Q: The target is an FeS cluster biogenesis domain-containing protein.

Target sequence: MNIRITDEAKAAIHRLEREDKKVIRIRGTMTNSCSIFVDVDLIWDTYNADDVVYEDEHLIVQMDSFTKDYTGDTLKLDYKTTGFSITTPSETLVYGLSIKK

Starting binder: GNFRIVASLANGFRLELYWRDDGTILAYLSPEADGAAEAQARDIVRRLAARTGRKITFTREPVTEAEIAESKAAFMADRRENFLVLRLLRRLQ

Predicted complex (target, then binder):
Amino acid sequence: MNIRITDEAKAAIHRLEREDKKVIRIRGTMTNSCSIFVDVDLIWDTYNADDVVYEDEHLIVQMDSFTKDYTGDTLKLDYKTTGFSITTPSETLVYGLSIKK
Amino acid sequence: GNFRIVASLANGFRLELYWRDDGTILAYLSPEADGAAEAQARDIVRRLAARTGRKITFTREPVTEAEIAESKAAFMADRRENFLVLRLLRRLQ
Repeated sequence: MNIRITDEAKAAIHRLEREDKKVIRIRGTMTNSCSIFVDVDLIWDTYNADDVVYEDEHLIVQMDSFTKDYTGDTLKLDYKTTGFSITTPSETLVYGLSIKK
Repeated sequence: GNFRIVASLANGFRLELYWRDDGTILAYLSPEADGAAEAQARDIVRRLAARTGRKITFTREPVTEAEIAESKAAFMADRRENFLVLRLLRRLQ
């Protein structure tokens, strides 16, 4: 899994919480109403070493295997005026996200 | 609800995709769908097959409960590759 966290995203994450080292999850949830769909969002999370996809001194980003299978192995987490976005080399999966509890 | 992957078409019709155990995809369109919806459905199927290399069988015949049930297991057995197909379908829609 290759994930790039842009400087803009790191700065935005740092401003939202005051704890020294932050743990977030990129979460994929399969929903089933009229059609199968995978919702991708960001949540605050507790540490799970098996799911770590990125780590630095101040930030851990986590994903489960289901979510990795959905997104593929290359992601960018970015921050724009509309909120956080998650992109692959071929498409933007989701934009305008906030980090949920 | 049933495991169903759906693309919207003209006049409220829908193209439904069902995965088979052999890796092919069954594409269903209601026999009530008009010619505009059928043309859209066949265009989606053509482009999806071309970009994915998958064999996609187009049918206007009702999909059985067994075929619907097979689709979830078949999809999940190769879900990484099948998610690429799903994401592509969403972009073609």

A: All structures and outcomes here are computed rather than measured, with each effect judged by comparing predicted interfaces.

Q: Is the binder likely to be stickier with isoleucine in place of Arg79 and tyrosine in place of Phe83?

A: No, it is predicted to be far less sticky. In the starting binder, Arg79 forms a salt bridge with the target's Asp69, and Phe83 nestles among the target's Met30, Val38, Phe66, Asp69 and Tyr70. The variant cannot be placed reliably, perhaps because it loses a charge or pushes a hydroxyl into a largely oily pocket.

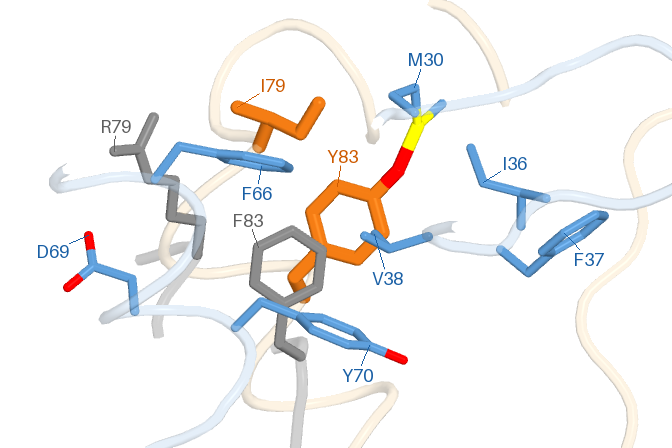
Isoleucine at 79 and tyrosine at 83 near target Met30, Asp69 and Tyr70, with old side chains gray, new ones orange and target residues blue. Throughout, dashed lines are the polar contacts of just the one model drawn; the text follows the consensus of the predictions, so the two can differ.

Q: Explain what valine in place of Arg79 and glutamine in place of Arg90 do to binding.

A: They greatly impair predicted binding, leaving no trustworthy pose. Valine cannot keep the salt bridge, and glutamine may be too short for Arg90's hydrogen bonds to the target's Ser35 and Ile36 backbone.

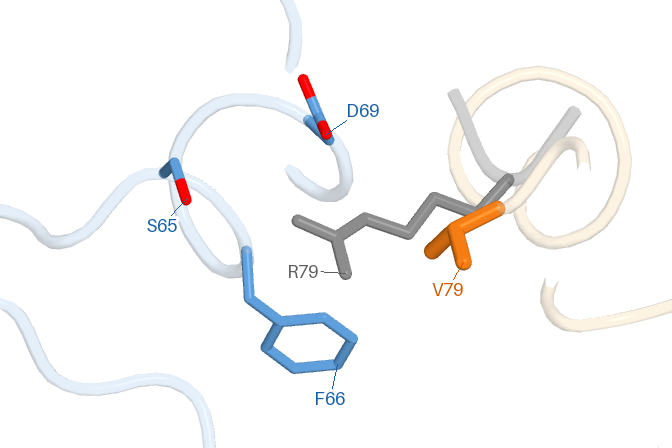
Valine at 79 near target Ser65, Phe66 and Asp69.

Q: Would glycine in place of Phe3 and glutamate in place of Gln40 be a step backward?

A: Yes, modelled binding worsens. Phe3 rests against the target's Ile36, which glycine hardly reaches, while position 40 has no lasting contact either way. Some contacts appear elsewhere, but hydrogen bonds to the target's Asn32, Ser35 and Ile36 go, possibly because glycine loosens the binder's opening loop.

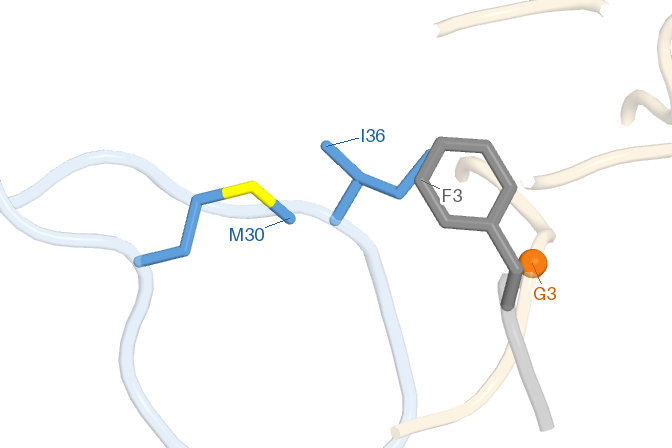
Glycine at 3 near target Met30 and Ile36.

Q: Are lysine in place of Arg14 and tyrosine in place of Phe83 likely to make the binder stickier?

A: No, it is expected to be much less sticky, with no dependable pose. Arg14, on the second strand, originally leans on the target's Cys34. Tyrosine at 83 now features in two large losses, which casts suspicion on its hydroxyl without isolating it.

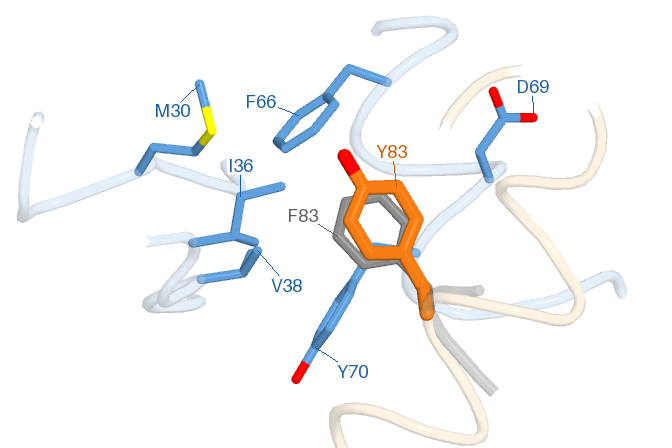
Tyrosine at 83 among target Met30, Val38, Phe66 and Tyr70.

Q: What do leucines in place of Phe83 and Arg87 do to binding?

A: They severely impair it in the prediction, and the binder's placement becomes uncertain. Arg87, on the third helix, hydrogen-bonds to the target's Thr88 and the backbone of Tyr70 and Thr71, and pairs with its Glu91. Leucine can do none of this, and at 83 it may also underfill the pocket.

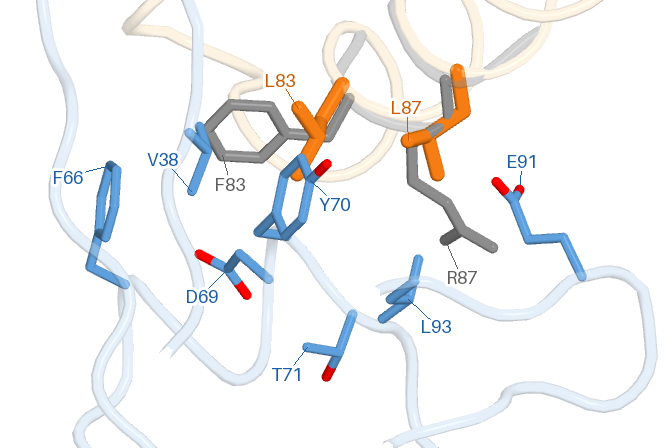
Leucines at 83 and 87, overlaid on the earlier pose, near target Phe66, Tyr70 and Glu91.

Q: Would isoleucine in place of Leu86 and methionine in place of Arg87 set the binder back?

A: Yes, predicted binding worsens sharply, and no clear pose emerges. Leu86 only grazes the target's Ile36, so the likelier cause is methionine, which offers length without arginine's charge or hydrogen-bond donors.

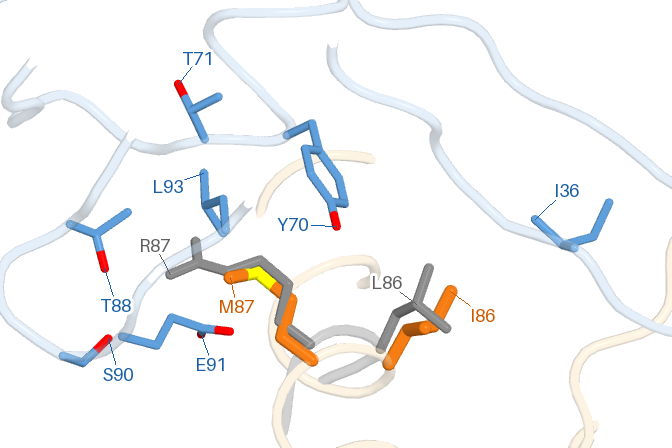
Isoleucine at 86 and methionine at 87, overlaid on the earlier pose, near target Ile36, Tyr70 and Glu91.

Q: Is a stickier binder likely with alanine in place of Val6 and glutamine in place of Met76?

A: No, a far less sticky one is predicted, without a reliable pose. Val6 lies against the target's Ser35 and bonds to it through the backbone, while Met76 meets the target's Met30. Both mutations remove oily surface, which may explain the loss.

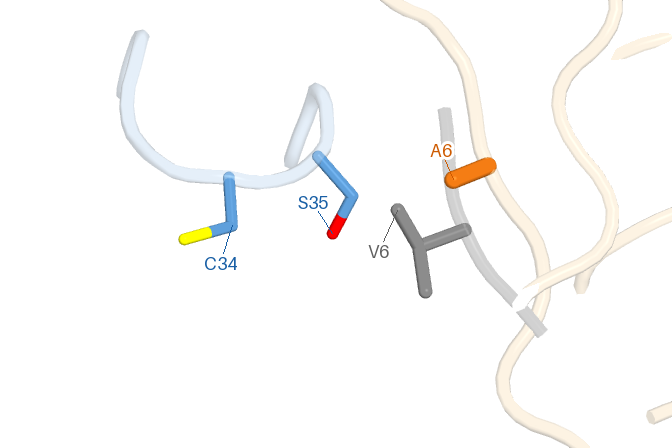
Alanine at 6 beside target Cys34 and Ser35.

Q: Explain how lysines in place of Asn2 and Arg4 affect binding.

A: They leave computed binding about unchanged. Position 2 loses its hydrogen bond to the target's Asn32, and Arg90 its bond to the target's Ile36. Lys4 keeps the backbone-to-backbone bond with that isoleucine, a link that needs no particular side chain.

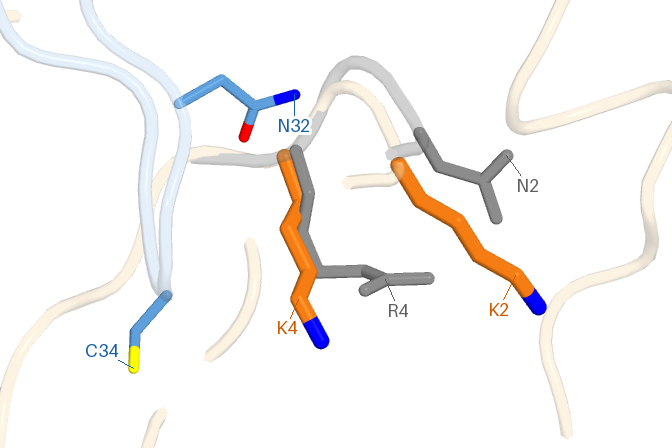
Lysines at 2 and 4 near target Asn32 and Cys34.

Q: Would isoleucine in place of Phe83 and phenylalanine in place of Leu86 be a step backward?

A: Yes, modelled binding worsens, and the binder sits differently. Both new residues touch the target's Ile36, but position 83 lets go of the target's Phe66 and Asp69. A ring at 86 apparently cannot stand in for one at 83.

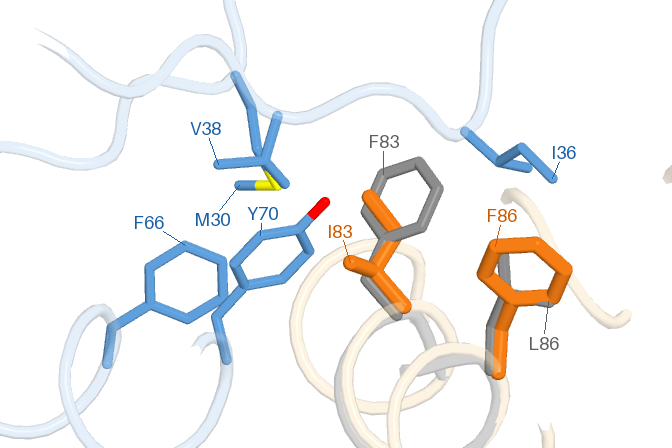
Isoleucine at 83 and phenylalanine at 86 near target Ile36, Val38 and Tyr70, with the old binder overlaid on the new pose.

Q: Are methionine in place of Arg4 and threonine in place of Arg80 likely to add stickiness?

A: No, predicted stickiness falls steeply, and the pose is unresolved. Arg4 bonds through its backbone to the target's Ile36, and Arg80 lies against the target's Asp69. Removing positive charge beside that aspartate is one plausible cause.

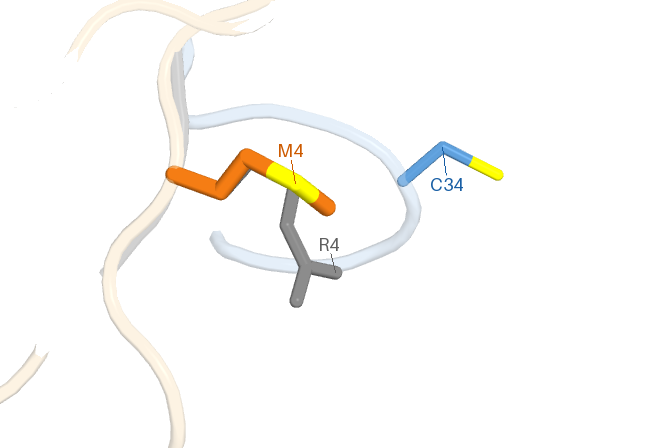
Methionine at 4, overlaid on the earlier pose, near target Cys34.

Q: What do arginine in place of Asn2 and valine in place of Ile5 do to binding?

A: They enhance predicted binding, and this variant replaces the start as the working design. Arg2 keeps the backbone bond to the target's Asn32, and Val5 stays against its Ile36. The gains are next door: Phe3 reaches the target's Met30, while Arg4 and Val6 engage its Cys34. The whole segment may be settling more snugly.

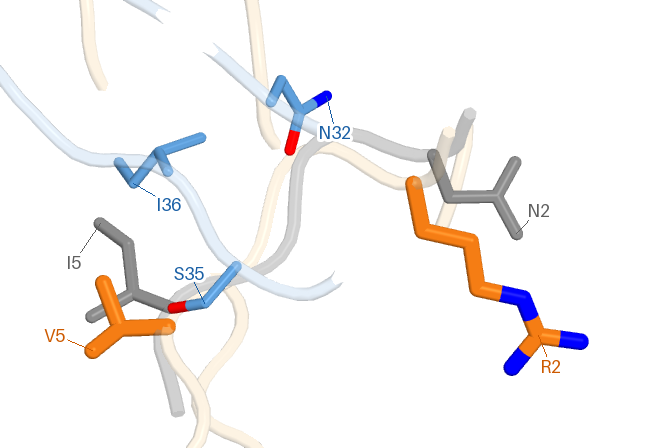
Arginine at 2 and valine at 5 near target Asn32, Ser35 and Ile36.

Q: Would glutamine in place of Arg2 and lysine in place of Arg79 be a step backward from there?

A: Yes, a large one in the prediction, with no convincing pose. Arg2 holds the target's Asn32 through its backbone, which glutamine also has. Lysine keeps the charge at 79, but may fit the target's Phe66 and Asp69 less well than arginine's flat tip.

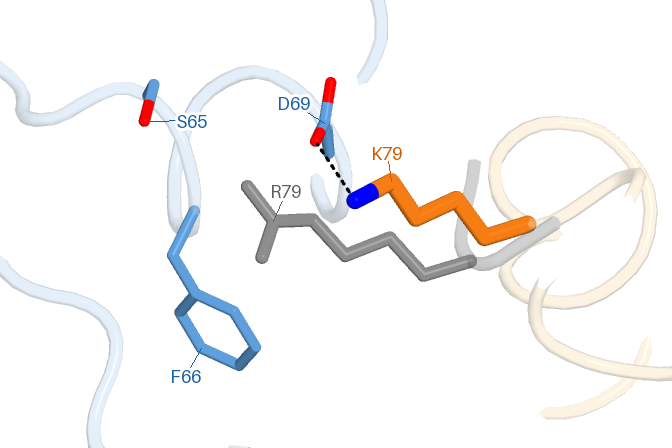
Lysine at 79 near target Ser65, Phe66 and Asp69.

Q: Is the binder likely to be stickier with isoleucine in place of Phe3 and lysine in place of Arg91?

A: No, it is computed to be far less sticky, and its position is uncertain. Phe3 spans the target's Met30 and Ile36, and Arg91 forms a salt bridge with its Glu91. Oiliness and charge are preserved, so shape or reach may matter.

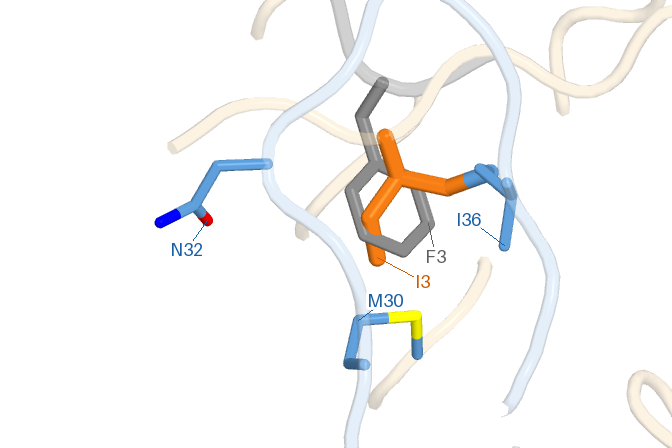
Isoleucine at 3 near target Met30, Asn32 and Ile36.

Q: Explain what lysine in place of Phe3 and leucine in place of Arg87 do.

A: They badly impair modelled binding, and no pose is dependable. Lysine would bring charge to the target's oily Met30 and Ile36, while leucine again removes the polar links to its Tyr70, Thr71, Thr88 and Glu91. Either could be responsible.

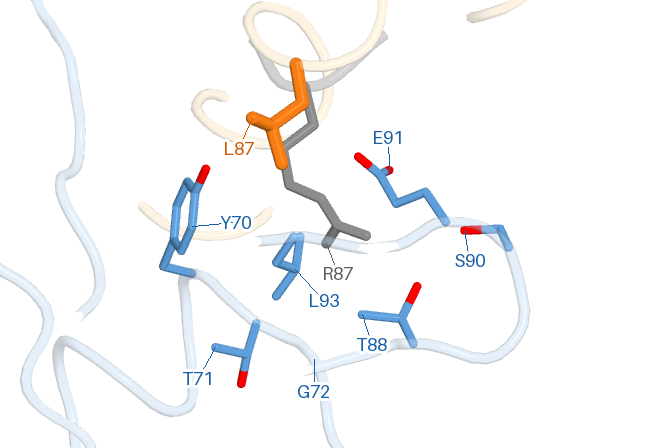
Leucine at 87, overlaid on the earlier pose, near target Tyr70, Thr88 and Glu91.

Q: Would methionine in place of Val6 and lysine in place of Arg90 set the binder back?

A: Yes, expected binding worsens. Met6 retains valine's contacts, which points tentatively to position 90. In the working design, Arg90 lies against the target's Phe37 and hydrogen-bonds to its Tyr70, whereas lysine only brushes its Ser35. Phe3 also slips off the target's Met30.

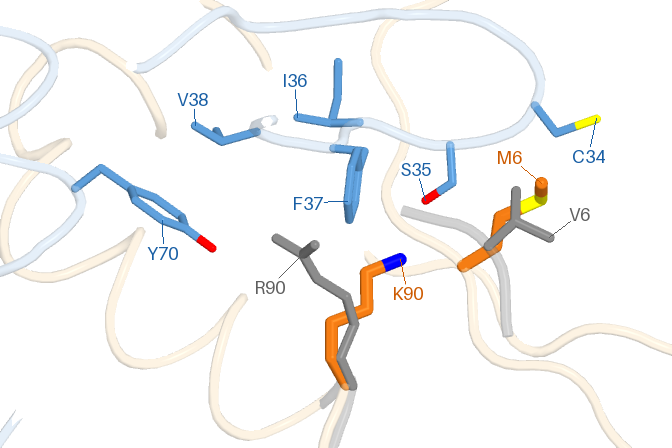
Methionine at 6 and lysine at 90 near target Ser35, Phe37 and Tyr70.

Q: Are glutamine in place of Gly1 and leucine in place of Arg90 likely to make it stickier?

A: No, much less sticky by prediction, with no settled pose. Gly1 makes a backbone bond to the target's Asn32, which an added side chain might disturb, and leucine lacks Arg90's reach and hydrogen bonding.

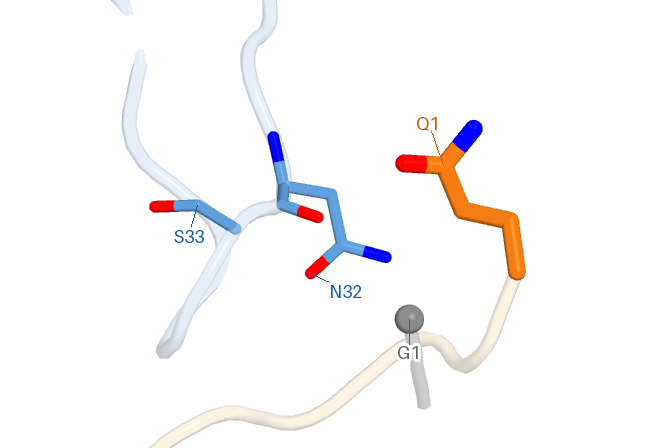
Glutamine at 1, overlaid on the earlier pose, near target Asn32 and Ser33.

Q: What do alanines in place of Arg4 and Val5 do to binding?

A: They leave predicted binding roughly unchanged and are not kept. Some contacts with the target's Asn32, Cys34 and Ser35 disappear, but Ala4 keeps the backbone bond to its Ile36, and Ala5 still touches that residue. Large side chains seem dispensable here.

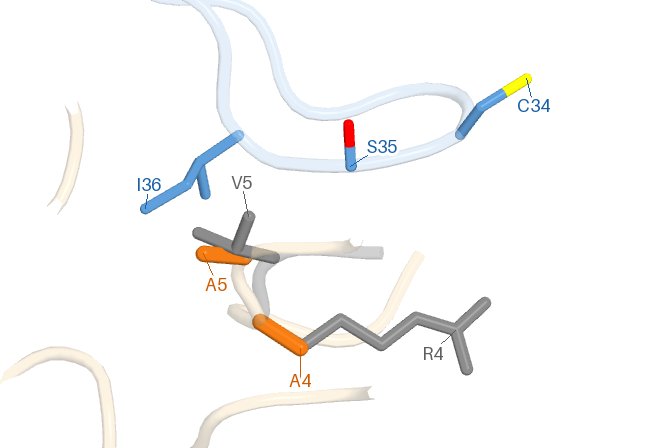
Alanines at 4 and 5 beside target Cys34, Ser35 and Ile36.

Q: Would isoleucine in place of Leu48 and glutamine in place of Ala49 be a step backward?

A: No, a predicted step forward, and both join the working design. These positions on the first helix make no lasting target contact before or after, and Gly1 loses its bond to the target's Asn32. The contacts do not explain this round's gain.

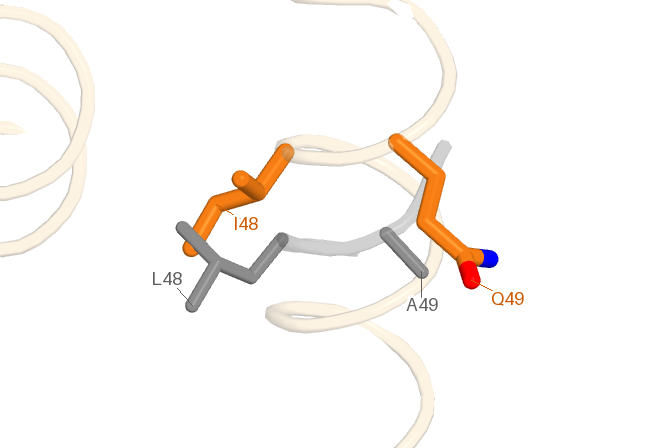
Isoleucine at 48 and glutamine at 49, with no target residue near enough to draw.

Q: Is a stickier binder likely with lysine in place of Arg79 and glutamine in place of Arg80?

A: No, a far less sticky one is predicted, and it cannot be placed reliably. Both arginines form salt bridges with the target's Asp69 in the working design. Reshaping one charge and removing the other probably undoes that grip.

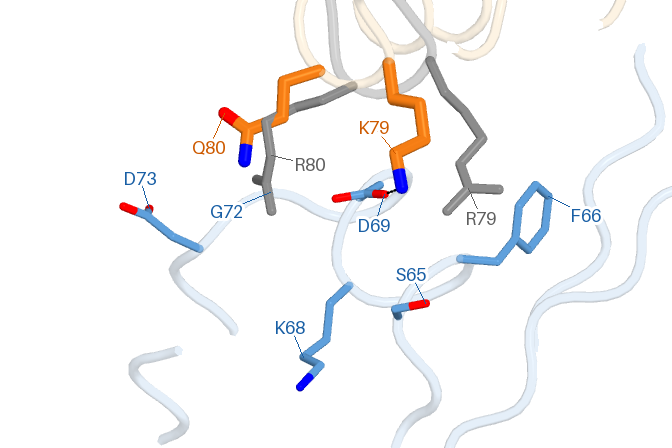
Lysine at 79 and glutamine at 80 near target Phe66, Lys68 and Asp69.

Q: Which design comes out best?

A: The one with arginine in place of Asn2, valine in place of Ile5, isoleucine in place of Leu48 and glutamine in place of Ala49. It is predicted to bind far better than the start, with a confidently modelled interface.

Final binder: GRFRVVASLANGFRLELYWRDDGTILAYLSPEADGAAEAQARDIVRRIQARTGRKITFTREPVTEAEIAESKAAFMADRRENFLVLRLLRRLQ

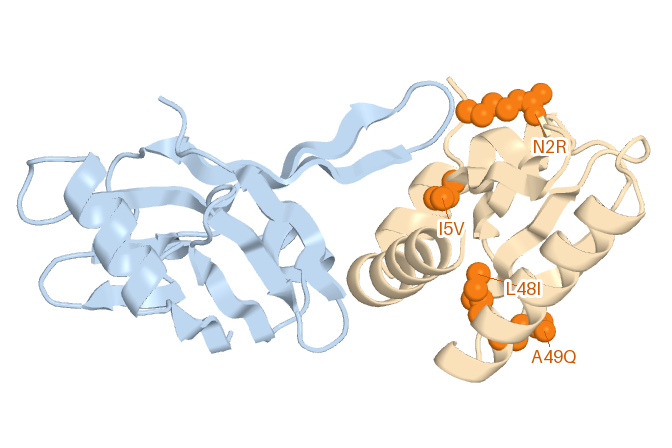
The whole final complex, with the target pale blue, the binder pale orange and side chains that differ from the start as orange spheres.

Q: What does this target want from a binder?

A: The predictions favor a helix carrying phenylalanine at 83, for the pocket lined by the target's Met30, Val38, Phe66 and Tyr70, surrounded by arginines. Those at 79 and 80 pair with the target's Asp69, those at 87 and 91 with its Glu91, and the one at 90 rests on its Phe37. Arg87 also supplies a web of hydrogen bonds.

They also favor an opening segment whose backbone bonds along the target's Asn32 to Ile36, with Phe3, Phe75 and Met76 covering the target's Met30 and Ile36. Binder positions 2, 4 and 5 tolerate some variety.

Because mutations come in pairs, each position's preference is an inference. Still, the predictions argue against removing the ring at 3, altering the ring at 83, or trading the helix's interface arginines for neutral residues or even lysine.